# Side-chain substitutions in a minibinder against an abasic site processing protein

The target was the abasic site processing protein from Candidatus Pelagibacterales.

Target sequence: MCGRYVIRKPVTSTNKIVHKNEGVDDSENFNAYPTSLLPIIKADENEIILTNFIWGLVPSWSKKMSDFKPLNNARLETVTEKITFKNLLNKNRCVIPASGYYEWKKDENNKKTPQFIYKKDNTNLYFAGLYQKNENLEFTIITREASSELKNIHSRMPVVLEEKDILKYLNTKTDFLTMINNIEPPNLGFHPVSKDVNNPDNNRENLIDQI

Starting binder sequence: NKLEEFFAKLSIEQLEEYGRGYLRHIKKLNEKIDEYEKSEEYDQDAIDKTFDKLADAYDGYIILLQALEKKKNQ

Folding the sequences together gives this model.
Amino acid sequence: MCGRYVIRKPVTSTNKIVHKNEGVDDSENFNAYPTSLLPIIKADENEIILTNFIWGLVPSWSKKMSDFKPLNNARLETVTEKITFKNLLNKNRCVIPASGYYEWKKDENNKKTPQFIYKKDNTNLYFAGLYQKNENLEFTIITREASSELKNIHSRMPVVLEEKDILKYLNTKTDFLTMINNIEPPNLGFHPVSKDVNNPDNNRENLIDQI
Amino acid sequence: NKLEEFFAKLSIEQLEEYGRGYLRHIKKLNEKIDEYEKSEEYDQDAIDKTFDKLADAYDGYIILLQALEKKKNQ
Repeated sequence: MCGRYVIRKPVTSTNKIVHKNEGVDDSENFNAYPTSLLPIIKADENEIILTNFIWGLVPSWSKKMSDFKPLNNARLETVTEKITFKNLLNKNRCVIPASGYYEWKKDENNKKTPQFIYKKDNTNLYFAGLYQKNENLEFTIITREASSELKNIHSRMPVVLEEKDILKYLNTKTDFLTMINNIEPPNLGFHPVSKDVNNPDNNRENLIDQI
Repeated sequence: NKLEEFFAKLSIEQLEEYGRGYLRHIKKLNEKIDEYEKSEEYDQDAIDKTFDKLADAYDGYIILLQALEKKKNQ
């Protein structure tokens, strides 16, 4: 499950993709967590829009949101069957720009140590996502079974798009499963980081420093 | 869907009883997530598994609500 990620200069780093910016600035967030208002990329007619949505998607049929926790991830393996998600696949696709994300690796003593995961070429990660417009503007990140290199860290990983695939993914006329099943695996690196990241109130650049 | 077929055979009273069961289950899962999120160790694997169970419970509950609506419209 992707539960924490890093956002660095989201306007500057996405300017080749985005046509319109709806209130996003280049503020950095080294510890983005669920319930936060965070940048996403979506399509609206002929425009690619950078805008802020809340991380965490509550089922559209639930009008009493306080009793139902938001879902931060949608599992690719079941997303076409889940009532909460299946009707979004052809209507409300989004992409989440990130500089990297965190996962917690279990060591030999069953202690969980945070790892910062990033693209080896130091370019953005683009997570495949779904969004919903209810009383709130909400998104969820699509996850999949981790690649063999990442399974030692965590069993799940986000579905990561290459920049060249973003427009095709955002085009809801493109078949979702065909699109996702044909993307190339990302080339990811990782290193251990301070447990200071465990506290979501910490938002310092040195959270991504290798320890 | 096997769950949809199962619910279609039940009375309104039976469906309402199952509905209360789903809501109790969802409440317990929410409490588990809150407990894990307050833990000093931050067990992401436990949180992930509990959220997956929560997503399944949401689906079951909406299938049940749809079955209830159908029966009340007869």

All structures and effects on binding described here were computed by structure prediction, not measured in a laboratory.

## 1. I33V and Y58G

In the starting binder, the first parent sequence, Ile33 on helix 2 touched the target's Lys69. Binder Tyr58, on helix 3, lay against the target's Pro59, Trp61, Phe68 and Leu71 and hydrogen-bonded to the Lys69 backbone.

The mutant showed a large predicted loss and was dropped. Val33 still reached Lys69, but Gly58 only grazed Trp61. Removing the ring from its nonpolar surroundings was the likelier cause, although the substitutions were not separated.

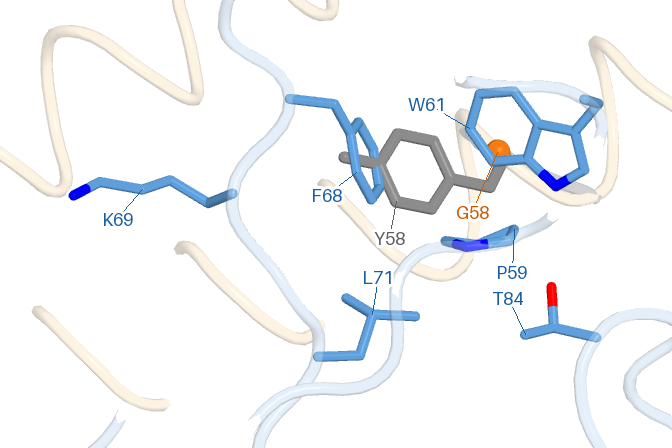
Y58G beside target Pro59, Trp61, Phe68, Lys69 and Leu71, with the old side chain in gray, the new one in orange and target residues in blue. Here and below, any dashes link polar atoms that lie close in one sampled model; the description keeps to bonds found in a majority of the models.

## 2. Y58W

A larger aromatic replaced binder Tyr58, which had combined nonpolar contacts with a hydrogen bond to the target's Lys69 backbone.

The modelled interaction got much weaker, so tyrosine stayed. Trp58 kept the target's Pro59, Phe68 and Leu71 and added Ser62 and Met65, but lost Trp61 and the hydrogen bond. Ring shape and a well-placed hydroxyl probably mattered more than bulk.

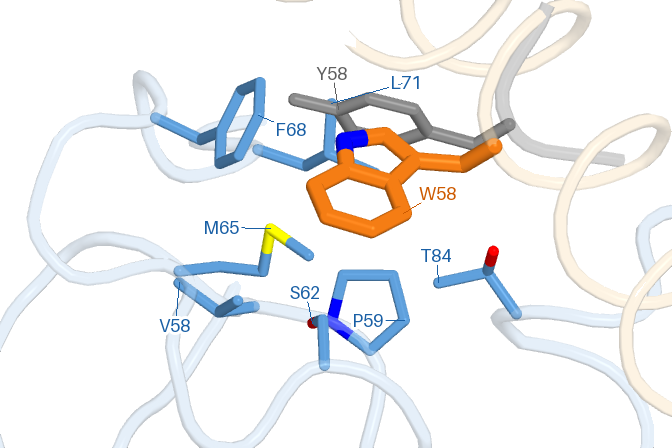
Y58W with target Pro59, Ser62, Met65, Phe68 and Leu71.

## 3. Y58R

Arginine, a flexible hydrogen-bond donor, took the place of binder Tyr58 among the target's Pro59, Trp61, Phe68 and Leu71.

This mutant was expected to be a far weaker binder and was discarded. Arg58 bonded to the target backbone at Leu57 and Lys69 and retained the other neighbours except Phe68. Hydrogen bonds apparently could not compensate for exchanging a ring for a charge in this nonpolar site.

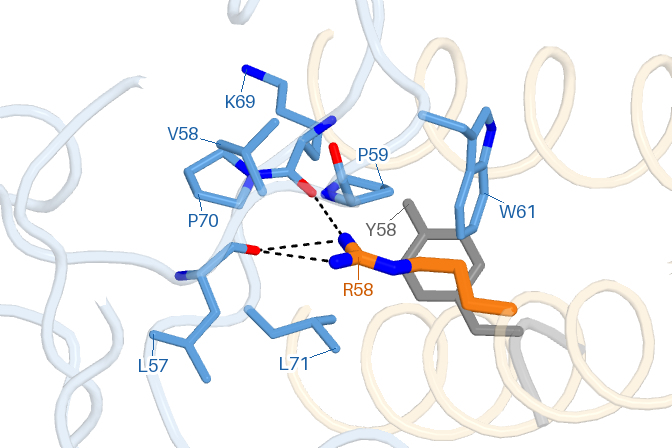
Y58R with target Leu57, Pro59, Trp61, Lys69 and Leu71.

## 4. D34E and D48K

Binder Asp34, on helix 2, had formed a salt bridge with the target's Lys69. Asp48, on binder helix 3, had touched the target's Met1 and hydrogen-bonded to its backbone and to His154.

A large predicted loss left the parent sequence in place. The mutant could not be positioned reliably on the target, so no new contacts could be read. Charge reversal at position 48 was the more drastic change, but its responsibility remained a guess.

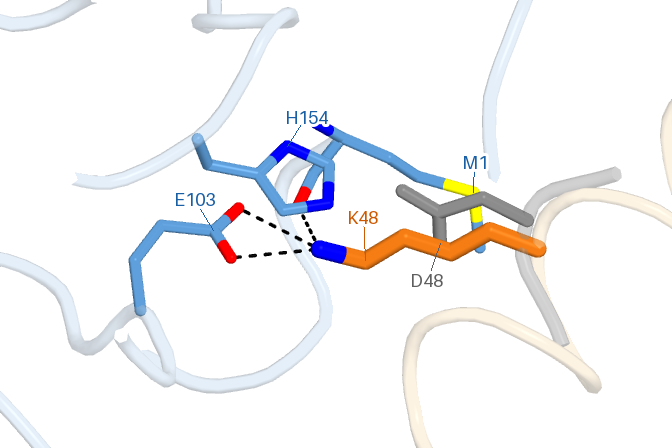
D48K with target Met1, Glu103 and His154.

## 5. Y42W and D59E

Tyr42, in the loop before binder helix 3, had rested on the target's Trp104. Binder Asp59, within that helix, had contacted the target's Lys82 and Ile83 and hydrogen-bonded to the Ile83 backbone.

The pair gave a predicted gain and became part of the parent sequence. Trp42 spread across the target's Arg4, Trp104, Asn198 and Pro200, while Glu59 kept Lys82 and the backbone bond. The broader ring plausibly outweighed hydrogen bonds lost at binder Gln44 and Asp45, though neither substitution was tested alone.

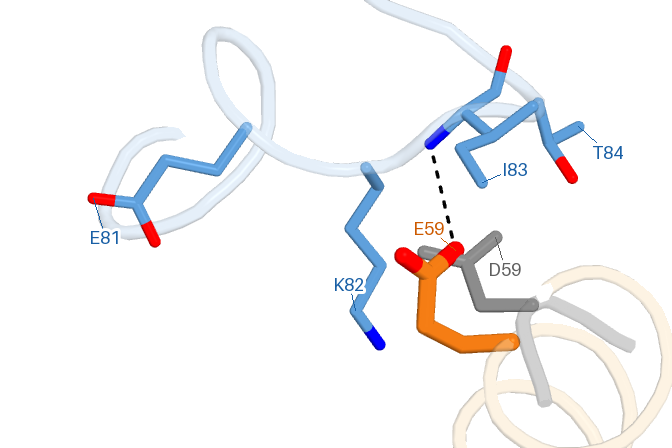
D59E with target Glu81, Lys82, Ile83 and Thr84.

## 6. A55S, E59A and I62V

These substitutions all lay on binder helix 3. Ala55 had touched the target's Leu71, Glu59 had met Lys82 and bonded to the Ile83 backbone, and Ile62 had leaned on Trp61 and Ile83.

Predicted binding fell sharply, and none was kept. Ser55 added a hydrogen bond to the target's Lys82 and Val62 retained its partners, but Ala59 could not bond to Ile83. Losing that carboxylate was one plausible cause; placing a polar serine against Leu71 was another.

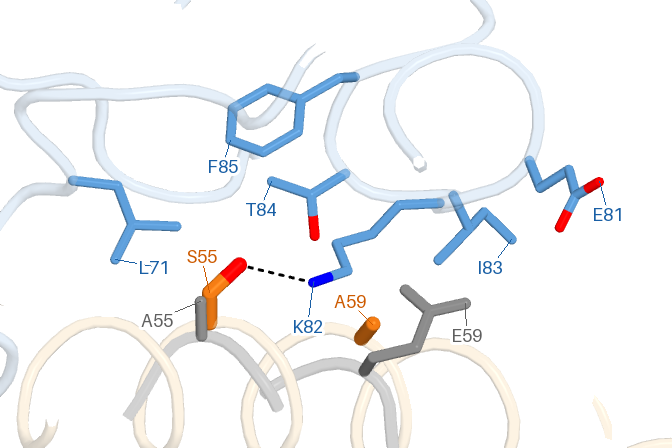
E59A and A55S with target Leu71, Lys82, Ile83 and Thr84.

## 7. D43R and Y58M

Asp43, in the binder loop, had been salt-bridged to the target's Lys112, and binder Tyr58 had occupied its site beside Phe68 and Leu71.

The result was a large predicted loss, leaving the parent sequence unchanged. Arg43 found no lasting partner. Met58 touched the target's Pro59, Trp61 and Phe68 but gave up Leu71 and the Lys69 backbone bond. Either a positive charge near Lys112 or the missing tyrosine could have been responsible.

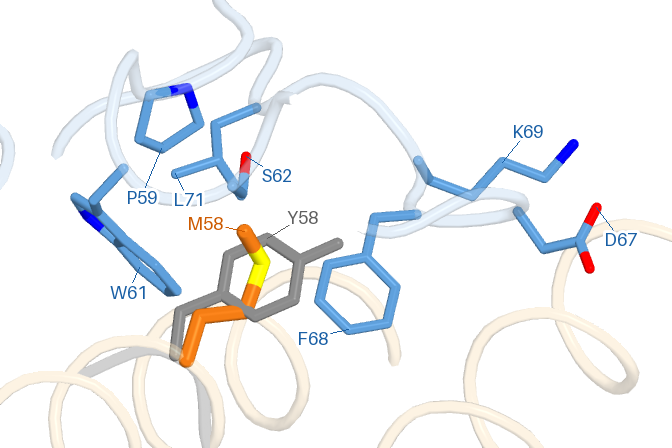
Y58M with target Pro59, Trp61, Phe68, Lys69 and Leu71.

## 8. N30E

Asn30, on binder helix 2, had hydrogen-bonded to the backbone of the target's Asp67 and touched Lys69.

The modelled interaction got stronger, and the mutant became the parent sequence. Glu30 bonded to the Lys69 backbone instead, while binder Glu59 picked up the target's Ile83 and binder Tyr61 reached Met65. The new backbone partner may have seated the binder better against this target loop.

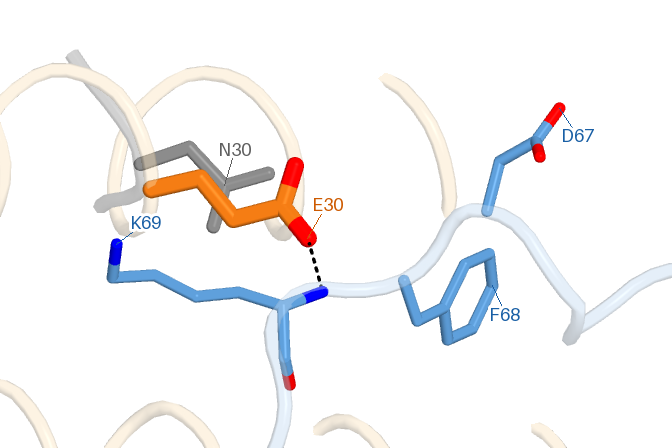
N30E with target Asp67, Phe68 and Lys69.

## 9. D34E and D48Q

One substitution lengthened binder Asp34, the salt-bridge partner of the target's Lys69. The other neutralized binder Asp48, which had bonded to the target's Met1 backbone and His154.

Expected to be a much weaker binder, this mutant was set aside. Glu34 touched Lys69 without a salt bridge, and Gln48 held Met1 but lost His154. Short acidic side chains seemed to suit these sites, although the cost could not be assigned to either one.

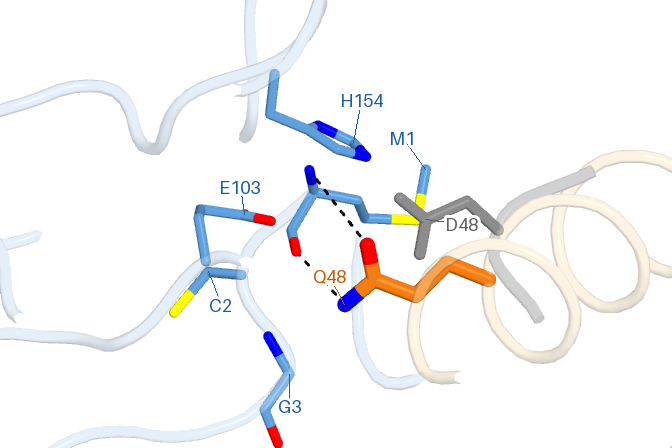
D48Q with target Met1, Gly3, Glu103 and His154.

## 10. W42L, Y61R and I62F

In this parent sequence, loop residue Trp42 covered the target's Arg4, Trp104 and Asn198. On binder helix 3, Tyr61 touched the target's Met65 and Phe68, and Ile62 touched Trp61, Met65 and Ile83.

The modelled interaction weakened greatly, and the substitutions were abandoned. Leu42 lost the target's Arg4, Arg61 lost Phe68, and Phe62 lost Met65. Binder Leu23 and Ile26 also left Phe68, and Glu30 lost its backbone bond, suggesting a disturbance well beyond the substituted positions.

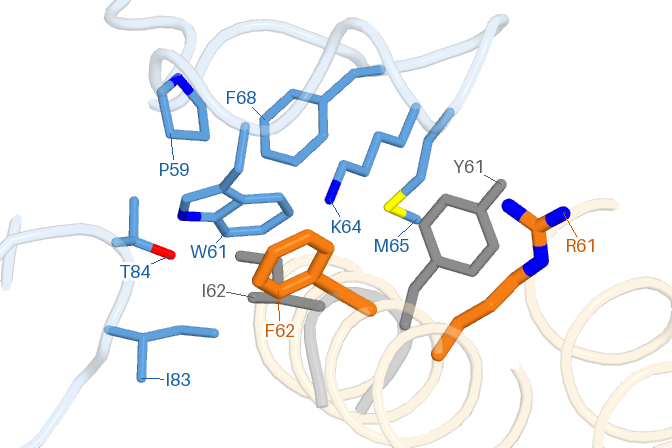
I62F and Y61R with target Trp61, Met65, Phe68 and Ile83.

## 11. F51Q

Phe51, on binder helix 3, had made nonpolar contacts with the target's Met1 and Lys69.

Predicted binding was essentially unchanged, and the parent sequence was retained. Gln51 hydrogen-bonded to the target backbone at Pro70 and Asn72, while binder Asp48 lost its bond to His154. The polar gains seemed roughly to balance the losses, so an aromatic ring did not appear necessary here.

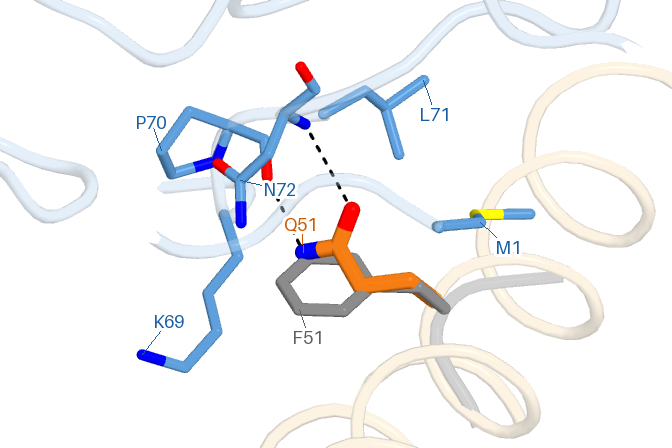
F51Q with target Met1, Lys69, Pro70 and Asn72.

## 12. E30S, F51Q and I62G

Binder Glu30 had bonded to the target's Lys69 backbone, Phe51 had touched Met1 and Lys69, and Ile62 had lain against Trp61, Met65 and Ile83.

Together the substitutions produced a predicted gain and were carried forward. Ser30 kept the backbone bond and added the target's Phe68, Gln51 bonded to the Pro70 and Asn72 backbone, and Gly62 made only faint contact. Binder Lys27 also gained a salt bridge to the target's Asp67.

Because F51Q alone had been neutral, the benefit probably involved the other substitutions. Smaller side chains may have let the helices settle more favorably against the target.

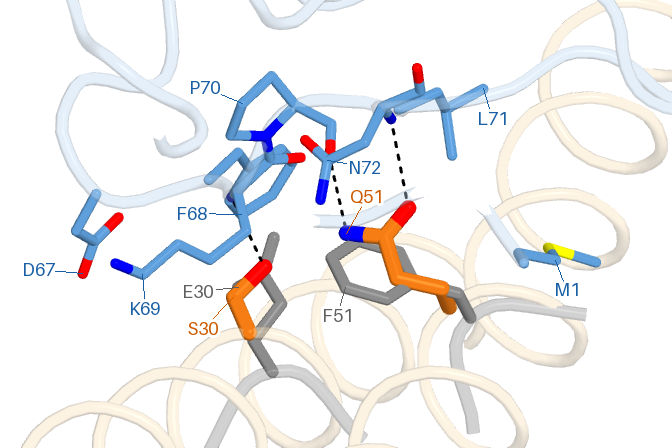
F51Q and E30S with target Phe68, Lys69, Pro70 and Asn72.

## 13. K27F, D43W and L54M

Lys27, on binder helix 2, had paired with the target's Asp67, and loop residue Asp43 with Lys112. Leu54, on binder helix 3, had contacted the target's Lys69 and Leu71.

A predicted loss followed, and the mutant was not adopted. Phe27 merely touched Asp67, Trp43 had no stable contact, and Met54 kept the leucine's partners. The vanished salt bridges were the likeliest explanation, since aromatic rings cannot supply a complementary charge.

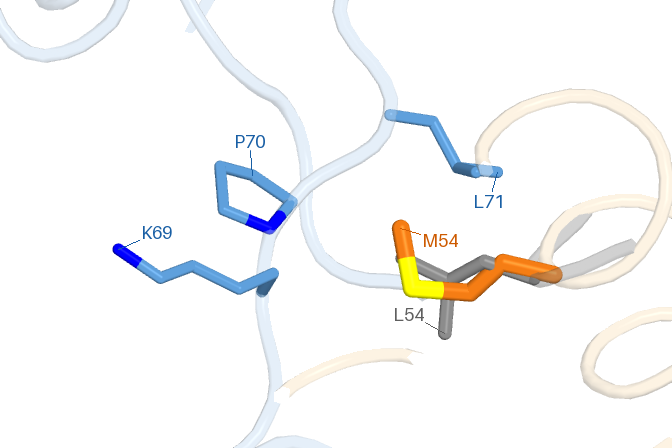
L54M with target Lys69, Pro70 and Leu71.

## 14. K27R

Arginine replaced binder Lys27, the salt-bridge partner of the target's Asp67.

The modelled interaction stayed about as strong, so lysine remained. Arg27 preserved the salt bridge and added contact with the target's Phe68, while binder Asp48 came near the like-charged target Glu103. Either positive side chain appeared adequate at position 27.

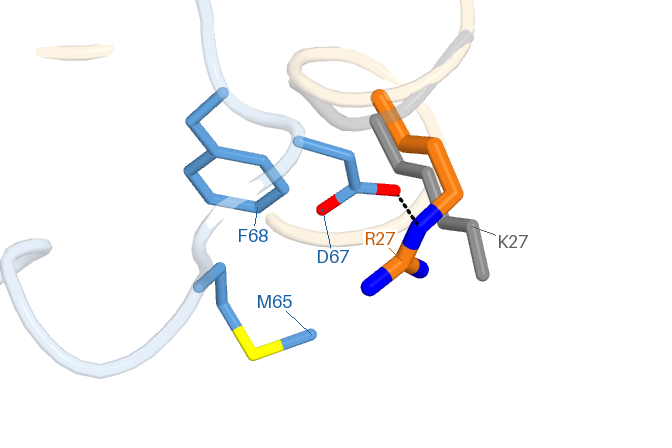
K27R with target Met65, Asp67 and Phe68.

## 15. L54E, D56K and I63A

Along binder helix 3, Leu54 had met the target's Lys69 and Leu71, Asp56 had just brushed Lys82, and Ile63 had rested on Ile83.

The predicted loss was large, and the parent sequence stood. Glu54 lost the target's Leu71, Lys56 had no persistent partner, and Ala63 scarcely reached Ile83. Binder Ala55 also left Leu71, and Gln51 lost its Asn72 bond. Reduced nonpolar contact probably contributed, as might a positive charge near Lys82.

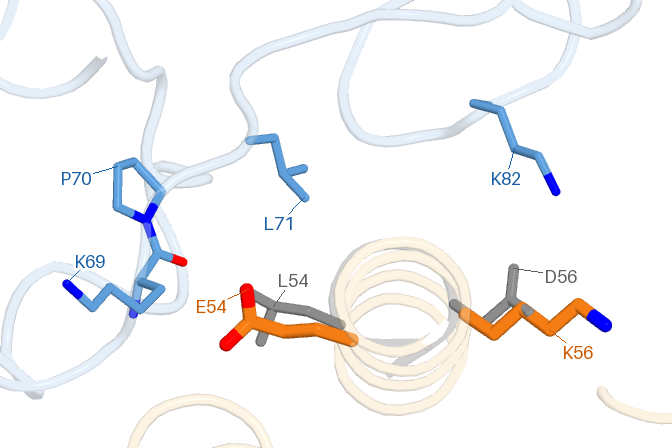
L54E and D56K with target Lys69, Pro70, Leu71 and Lys82.

## 16. L65I

Leu65, late in binder helix 3, had touched the target's Trp61.

No appreciable change in binding was predicted, and leucine was kept. Ile65 made no consistent contact with the target, which suggested that this peripheral interaction contributed little.

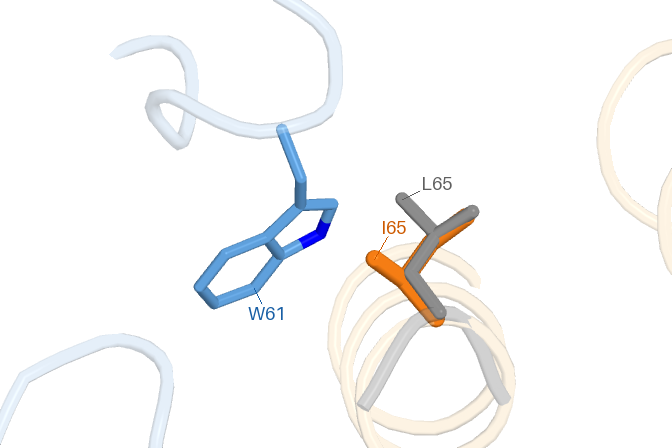
L65I with target Trp61.

## The best design

Mutant 12 was the best overall, differing from the start by N30S, Y42W, F51Q, D59E and I62G. It was expected to be a much stronger binder than the starting design, and its interface was predicted with confidence.

Final binder sequence: NKLEEFFAKLSIEQLEEYGRGYLRHIKKLSEKIDEYEKSEEWDQDAIDKTQDKLADAYEGYGILLQALEKKKNQ

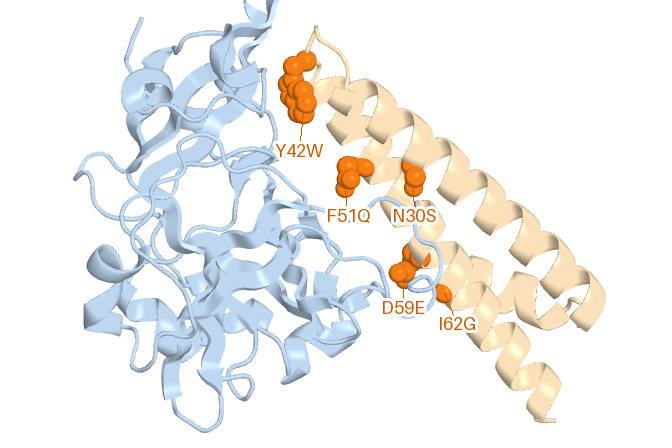
The whole final complex, with the target in pale blue, the binder in pale orange and side chains that differ from the start as orange spheres.

## What the predictions favored against this target

The clearest preference was for binder Tyr58, with its ring among the target's Pro59, Phe68 and Leu71 and a hydrogen bond to the Lys69 backbone. Every mutant that replaced it showed a large predicted loss. The favored design also placed nonpolar Leu23 and Ile26 on the target's Phe68, Leu54 and Ala55 on Leu71, Ile63 on Ile83, and a broad Trp42 ring beside Trp104.

Exposed target backbone was met by polar binder side chains: Ser30 at Lys69, Asp48 at Met1, Gln51 at Pro70 and Asn72, and Glu59 at Ile83 and Thr84. Binder acids at 34 and 37 faced the target's Lys69, those at 43 and 45 faced Lys112, and Asp52 faced Arg75. Lysine or arginine at binder position 27 suited the target's Asp67. Position 62 needed no bulk in the final context, and position 65 tolerated isoleucine.

The predictions argued against replacing Tyr58, removing or reversing the acids at 43, 48 and 59, and putting a charge at 54. Apart from the Tyr58 result, these warnings came from combined substitutions and applied less certainly to any single position.